Scientist: The target is the MafI family immunity protein from Streptococcus, possibly just one domain of it.

Target sequence: MILQCEALISEVVLEYKVSIPPADYNTINNYLAHGEWGLAFELLCTVLEQDEIRITSVNYEKLVKLGTYFEYDSILWDGIQIVYSK

Starting nanobody, numbered sequentially along the chain: QVQLQESGGGLVQAGGSLRLSCAASGTFSSIRIMGWYRQAPGKERELVASIYRNGLTEYADSVKGRFTISRDNAKNTVYLQMNSLKPEDTAVYYCAVDELSGEHGSYQEVYWGQGTQVTVSS

Modelled complex:
């Protein structure tokens, strides 16, 4: 596959598991298990923004690729806070 | 189903240029990514360049600055301009397209061209 949607979403979800509310974590993974990648991505972006979970620029770039692929409005991820590593 | 028609390969001297084209036709929902992979004998197929419908691009490090990918969405055609060619660019180049369909983007299918030989002589 050219873009690995499930893998990219899973990588971000797993890296921030400690910060993601357990109910949302479970819902995202349930969407992934049923092939609902767009819904999983949408919820992931919503949770990262609403709960003010700061992510790395590398993980943010994964979200930009996914959002571009799904053709969602960039407002979905524009408000996510980025922590730049030194 | 998506059919891919590749063109533009051939033999060229080192330092030369070639332009690959790949046109997608048939029945499809949305072609989200178009691009090229290449495979040299005894090696695995590797990404060369890809382009999203909105123009976002990705390149392999080995071709950055020498290759340029572009697409014409009205014609469902992707182009690869290959400049400053080197013998190590010798490979079969495969067009690939990524189609997304289904509710909330839940069905993904990738189609491959037949491949076109690019040979760069020293």
């Amino acid at each position: 596959m050219i873009l690995q949607c499930e893998a990219l979403i899973s990588e971000v979800v797993l890296e921030y598991k400690v910060s993601i509310p357990p109910a949302d974590y479970n819902t995202i993974n349930n969407y992934l298990a049923h092939g609902e990648w767009g819904l999983a991505f949408e919820l992931l972006c919503t949770v990262l923004e609403q709960d003010e979970i700061r992510i790395t620029s590398v993980n943010y770039e994964k979200l930009v690729k996914l959002g571009t692929y799904f053709e969602y409005d960039s407002i979905l991820w524009d408000g996510i806070q980025i922590v730049y590593s030194k | 189903q998506v059919q891919l028609q590749e063109s533009g390969g051939g033999l060229v001297q080192a330092g030369g240029s070639l332009r690959l084209s790949c046109a997608a036709s048939g029945t499809f929902s949305s072609i989200r990514i178009m691009g090229w992979y290449r495979q040299a004998p005894g090696k695995e197929r590797e990404l060369v360049a890809s382009i999203y419908r909105n123009g976002l691009t990705e390149y392999a490090d080995s071709v950055k600055g020498r290759f340029t990918i572009s697409r014409d969405n009205a014609k469902n055609t992707v182009y690869l301009q290959m400049n400053s060619l080197k013998p190590e660019d010798t490979a079969v180049y495969y067009c690939a397209v990524d189609e997304l369909s289904g509710e909330h983007g839940s069905y993904q299918e990738v189609y491959w061209g037949q491949g076109t030989q690019v040979t760069v002589s020293s």

Colleague: The structures and the effects on binding are both computed, and nothing here has been tested at the bench.

Scientist: Start with the binder's CDR2. What happens with L56->M, one flexible hydrophobic side chain for another?

Colleague: This variant is predicted to improve binding, so M56 joins the baseline. In the starting design, the binder's L56 packs against the target's T68. M56 keeps that contact and adds one with the target's K65. The likely reason is that methionine's long, unbranched side chain can lie along both residues.

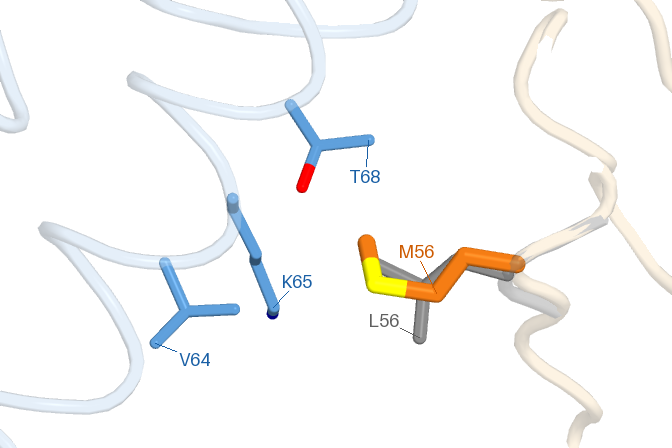
Close-up of L56->M, with the old side chain in gray, the new one in orange and the target's V64, K65 and T68 in blue. The close-ups each come from a single predicted structure, whose polar contacts are dashed; the text goes by what most predictions agree on, which may be fewer bonds.

Scientist: Now the long CDR3, with M56 in place. G105->V gives a bare glycine position a small hydrophobic side chain. Does that help?

Colleague: The modelled interface improves, and V105 is carried forward. The binder's G105 only grazes the target's G35, W37, G38 and F70, whereas V105 packs against G35. Next door, the binder's S106 gains a backbone-to-backbone hydrogen bond with G35 and packs on the target's W37. The binder's H104 gives up its packing on the target's L39. Valine probably helps by supplying a hydrophobic surface that glycine lacks, though the shift in its neighbors may matter as much.

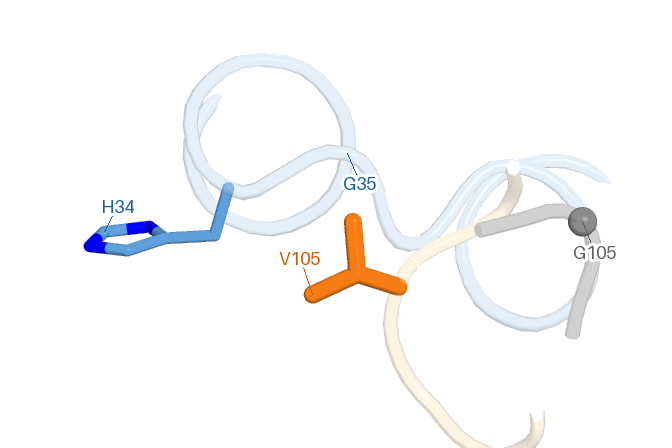
Close-up of G105->V, with the old binder laid onto the new pose and the target's H34 and G35 shown.

Scientist: Back in CDR2, N54->S swaps one polar side chain for a smaller one. What does the model say?

Colleague: Predicted binding is sharply reduced, and the baseline keeps N54. The contacts don't account for a drop that large. Both the binder's N54 and its replacement S54 make only glancing contact with the target's T68. Elsewhere, the binder's I33 gains packing on the target's L3, while V105 loses its packing on G35. The cause remains open.

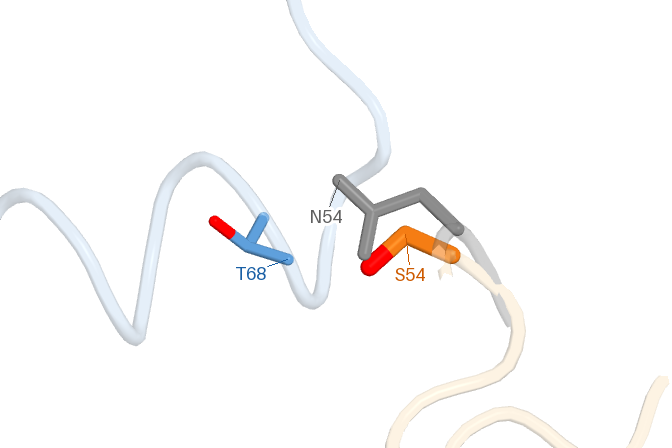
Close-up of N54->S beside the target's T68.

Scientist: At position 105, consider V105->H: a larger, aromatic, more polar side chain in place of valine.

Colleague: It strongly underperforms the baseline in silico, so V105 stays. That is striking, because H105 reaches more of the target, packing on G38, F70 and Y72 instead of G35. The binder's R32 and H104 also pick up contacts. What disappears is S106's backbone hydrogen bond with the target's G35 and its packing on W37. One inference is that the bulkier histidine displaces this stretch of the loop, and that the new contacts don't compensate.

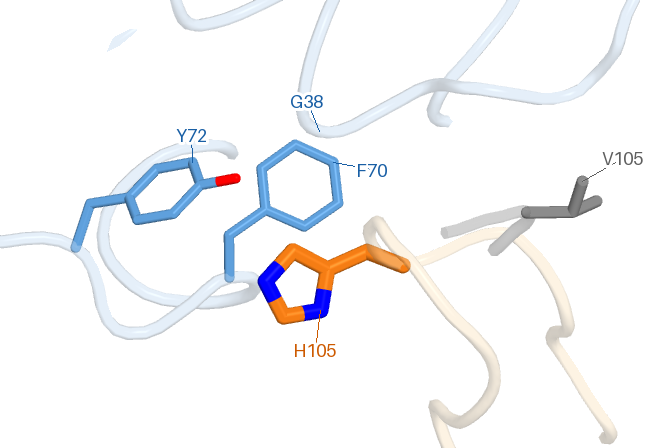
Close-up of V105->H, with the old binder laid onto the new pose and the target's G38, F70 and Y72 shown.

Scientist: What about Y52->D in CDR2, which trades a large aromatic ring for a short, negatively charged side chain?

Colleague: Binding is predicted to be greatly impaired, and Y52 is retained. In the baseline, the binder's Y52 packs on the target's K65, T68 and Y69. With D52, the model settles on no reliable placement at the interface. Aspartate probably fails because it lacks the broad aromatic surface that covers those three residues.

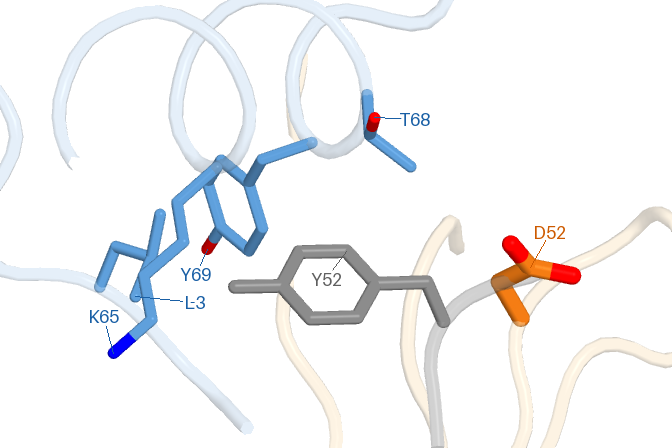
Close-up of Y52->D, with the target's L3, K65, T68 and Y69 shown.

Scientist: In CDR1, R32->G removes an entire charged side chain. How does it fare?

Colleague: The modelled interface deteriorates badly, so R32 remains. The binder's R32 side chain hydrogen-bonds to the backbone of the target's Y69 and packs on Y69 and E71. The model can't place G32 with any certainty. The simplest inference is that glycine has no side chain with which to make those contacts.

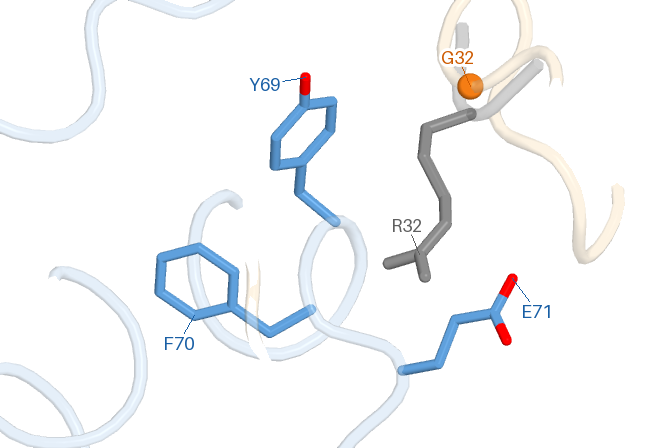
Close-up of R32->G near the target's Y69, F70 and E71.

Scientist: Next is L100->K in CDR3, a positive charge in place of a hydrophobic side chain.

Colleague: This replacement is predicted to diminish binding by a wide margin, and L100 stays. The binder's L100 packs on the target's Y69 and F70, but K100 finds no lasting partner there. R32 now hydrogen-bonds to Y69's side chain, having lost its bond to that residue's backbone and its packing on E71. V105 also lets go of G35, although the binder's H104 gains a hydrogen bond and packing with the target's E36. A charged lysine is presumably a poor substitute for leucine against two aromatic residues.

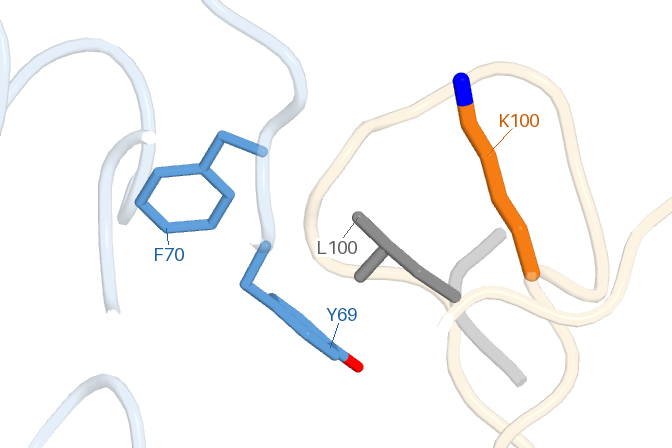
Close-up of L100->K, with the target's Y69 and F70 shown.

Scientist: Then try a gentler change at the same position. L100->I keeps the side chain hydrophobic and the same size, moving only the branch point.

Colleague: Even so, predicted binding is far lower, and the baseline doesn't change. I100 still packs on the target's Y69 but no longer on F70. The binder's V105 and S106 also lose their contacts with G35, and S106 loses W37. Leucine's shape seems to matter here, not just its greasiness.

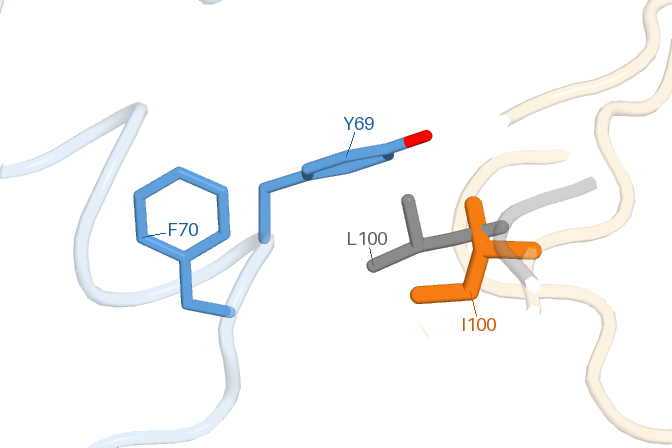
Close-up of L100->I, with the target's Y69 and F70 shown.

Scientist: Elsewhere in CDR3, H104->K replaces histidine with a longer, positively charged side chain.

Colleague: That one outperforms the baseline in silico, and K104 is carried forward. The binder's H104 merely brushes the target's G35 and E36. K104 packs on E36 and L39 and forms a salt bridge with E36. Opposite charges offer a natural explanation: lysine is positive and glutamate is negative.

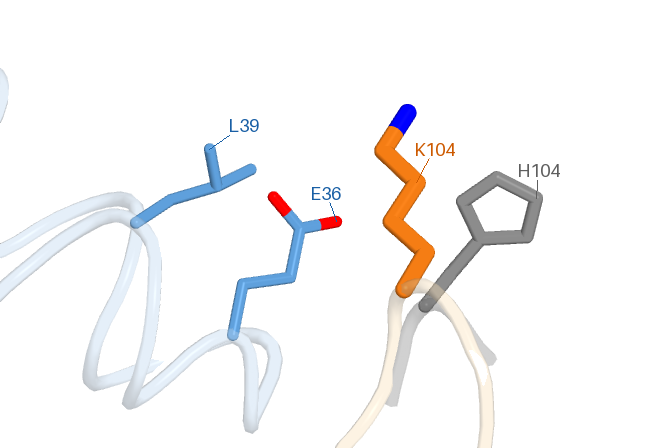
Close-up of H104->K, with the target's E36 and L39 shown.

Scientist: With K104 now in the baseline, does L100->I behave any differently?

Colleague: No, binding is again predicted to be much weaker, and L100 is kept. As before, I100 holds on to the target's Y69 and loses F70. V105's packing on G35 and S106's backbone hydrogen bond with G35 go too, though S106's packing on W37 is not among the losses this time. The same inference about leucine's shape holds in this new background.

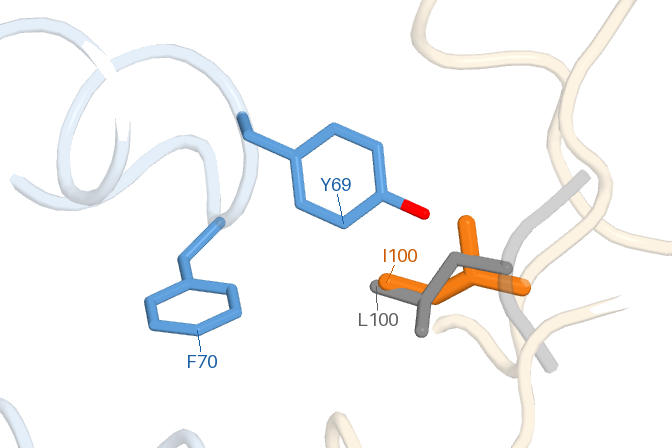
Close-up of L100->I in the K104 background, with the target's Y69 and F70 shown.

Scientist: At the start of CDR3, D98->H exchanges a negatively charged side chain for an aromatic one.

Colleague: The modelled interface deteriorates markedly, so D98 stays. The binder's D98 side chain hydrogen-bonds to the backbone of the target's I2 and to Y69, and packs on both residues. H98 has no dependable position in the model. Histidine's different size and charge probably prevent it from reproducing that compact set of polar contacts.

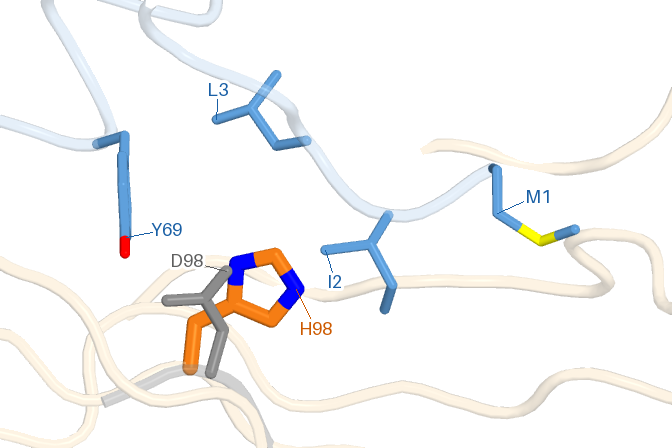
Close-up of D98->H, with the target's M1, I2, L3 and Y69 shown.

Scientist: One position earlier, V97->F puts a large aromatic ring where there was a small hydrophobic side chain.

Colleague: Predicted binding is essentially unchanged, and the replacement isn't carried forward. V97 and F97 alike only skim the target's I2. The binder's Y37 and A96 gain packing on I2, while V105 loses its packing on G35. Those shifts may offset one another.

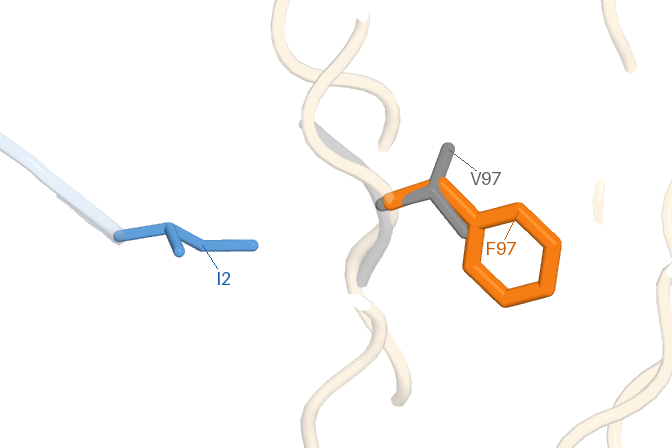
Close-up of V97->F beside the target's I2.

Scientist: In CDR1, I33->V trims a hydrophobic side chain by a single carbon. Is that tolerated?

Colleague: Not in the model: binding is predicted to fall steeply, and I33 is retained. The binder's I33 packs on the target's I2 and Y69, but V33 reaches only Y69. Y37 takes up packing on I2, while the binder's V110 loses its packing on M1. The shorter side chain plausibly leaves I2 less well covered.

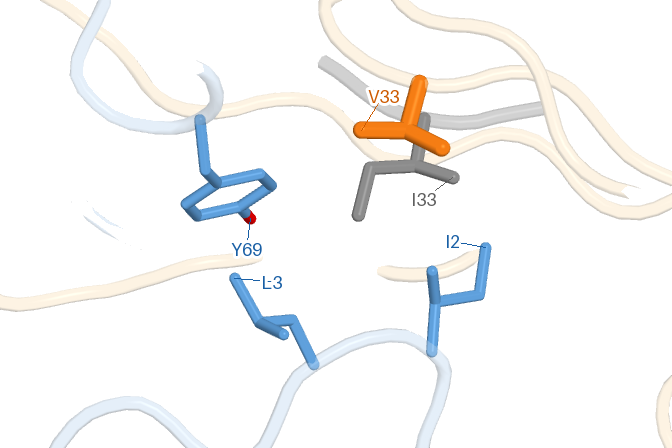
Close-up of I33->V, with the target's I2, L3 and Y69 shown.

Scientist: Returning to position 52, Y52->W keeps an aromatic side chain but makes it larger.

Colleague: This variant strongly underperforms in silico, and Y52 stays in the baseline. W52 keeps the packing on the target's K65, T68 and Y69 and even adds L3. However, the binder's M56 loses K65, and K104 loses its packing on E36. Perhaps tryptophan's extra bulk disturbs the surrounding fit, since its own contacts give no reason for the decline.

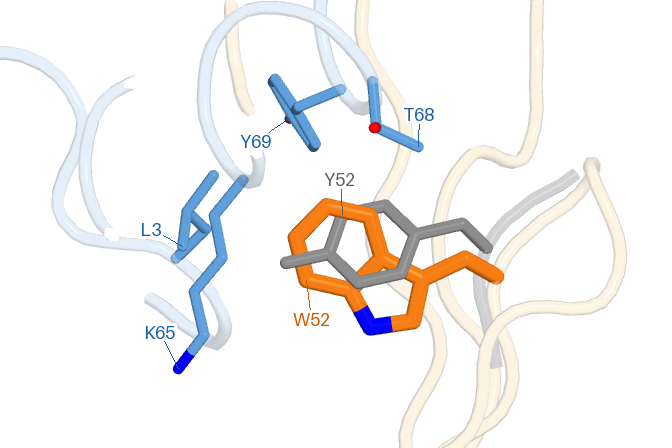
Close-up of Y52->W, with the target's L3, K65, T68 and Y69 shown.

Scientist: Near the end of CDR3, Q108->K replaces a neutral polar side chain with a positively charged one.

Colleague: Predicted binding is heavily reduced, leaving Q108 in place. The binder's Q108 packs on the target's M1 and W37, and its side chain hydrogen-bonds to the backbone of L3 and to Y69. K108 can't be positioned reliably. Lysine's charge and length are probably a poor match for a site that glutamine fills with neutral polar contacts.

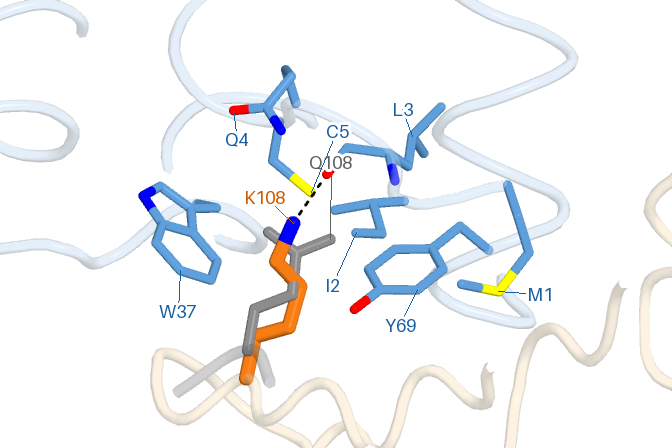
Close-up of Q108->K, with the target's M1, I2, L3, Q4, C5, W37 and Y69 shown.

Scientist: And L100->G, which removes the side chain at position 100 altogether?

Colleague: Binding is again predicted to be severely impaired, and the baseline stands. G100 just touches the target's Y69 and loses the packing on F70. The binder's R32 loses its packing and salt bridge with E71, and K104 loses its packing on E36, while Q108 gains packing on C5. Losing leucine's hydrophobic surface is the likeliest cause.

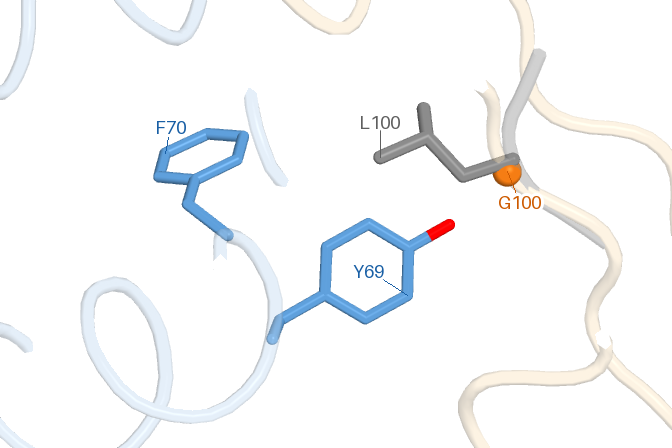
Close-up of L100->G, with the target's Y69 and F70 shown.

Scientist: Which design comes out on top overall?

Colleague: The starting nanobody with L56->M, G105->V and H104->K. Together, these replacements give a large predicted improvement over the start.

Final design: QVQLQESGGGLVQAGGSLRLSCAASGTFSSIRIMGWYRQAPGKERELVASIYRNGMTEYADSVKGRFTISRDNAKNTVYLQMNSLKPEDTAVYYCAVDELSGEKVSYQEVYWGQGTQVTVSS

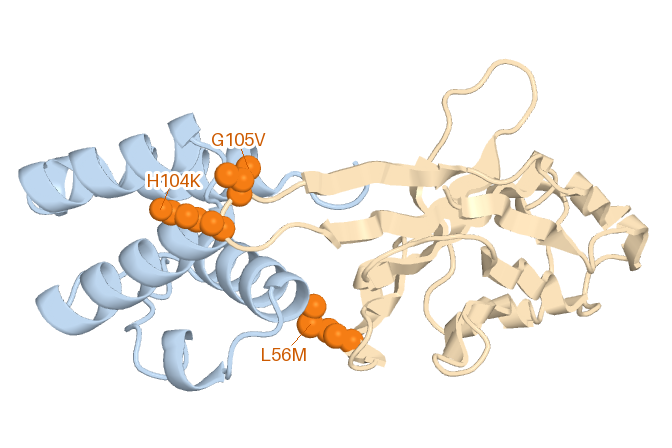
The whole final complex, with the target in pale blue, the binder in pale orange and the side chains that differ from the start, M56, K104 and V105, as orange spheres.

Scientist: So what does this target want from a binder?

Colleague: The predictions favor a hydrophobic and aromatic core, framed by well-placed polar and charged contacts.

At the core, L100 covers the target's Y69 and F70; lysine, isoleucine and glycine all fare far worse there. Y52 suits K65, T68 and Y69, while both aspartate and the larger tryptophan are disfavored. I33 covers I2 and Y69, and even valine falls short. M56 adds reach over K65 and T68.

Around that core, keep R32 for Y69 and E71, D98 for I2 and Y69, and Q108 for M1, L3, W37 and Y69. At position 104, a positive charge suits the target's E36. R53 and E58 also form salt bridges, with E71 and K65 respectively, but neither was varied.

At 105, small, hydrophobic valine is favored over both glycine and histidine, perhaps partly because S106 then meets G35 and W37. Keep N54 too, although its contacts don't show why. V97 looks more permissive, at least toward phenylalanine.

The main things to avoid are losing side chains at the core, putting a charge where L100 or Q108 sits, and assuming that a bigger side chain or a longer list of contacts means stronger predicted binding.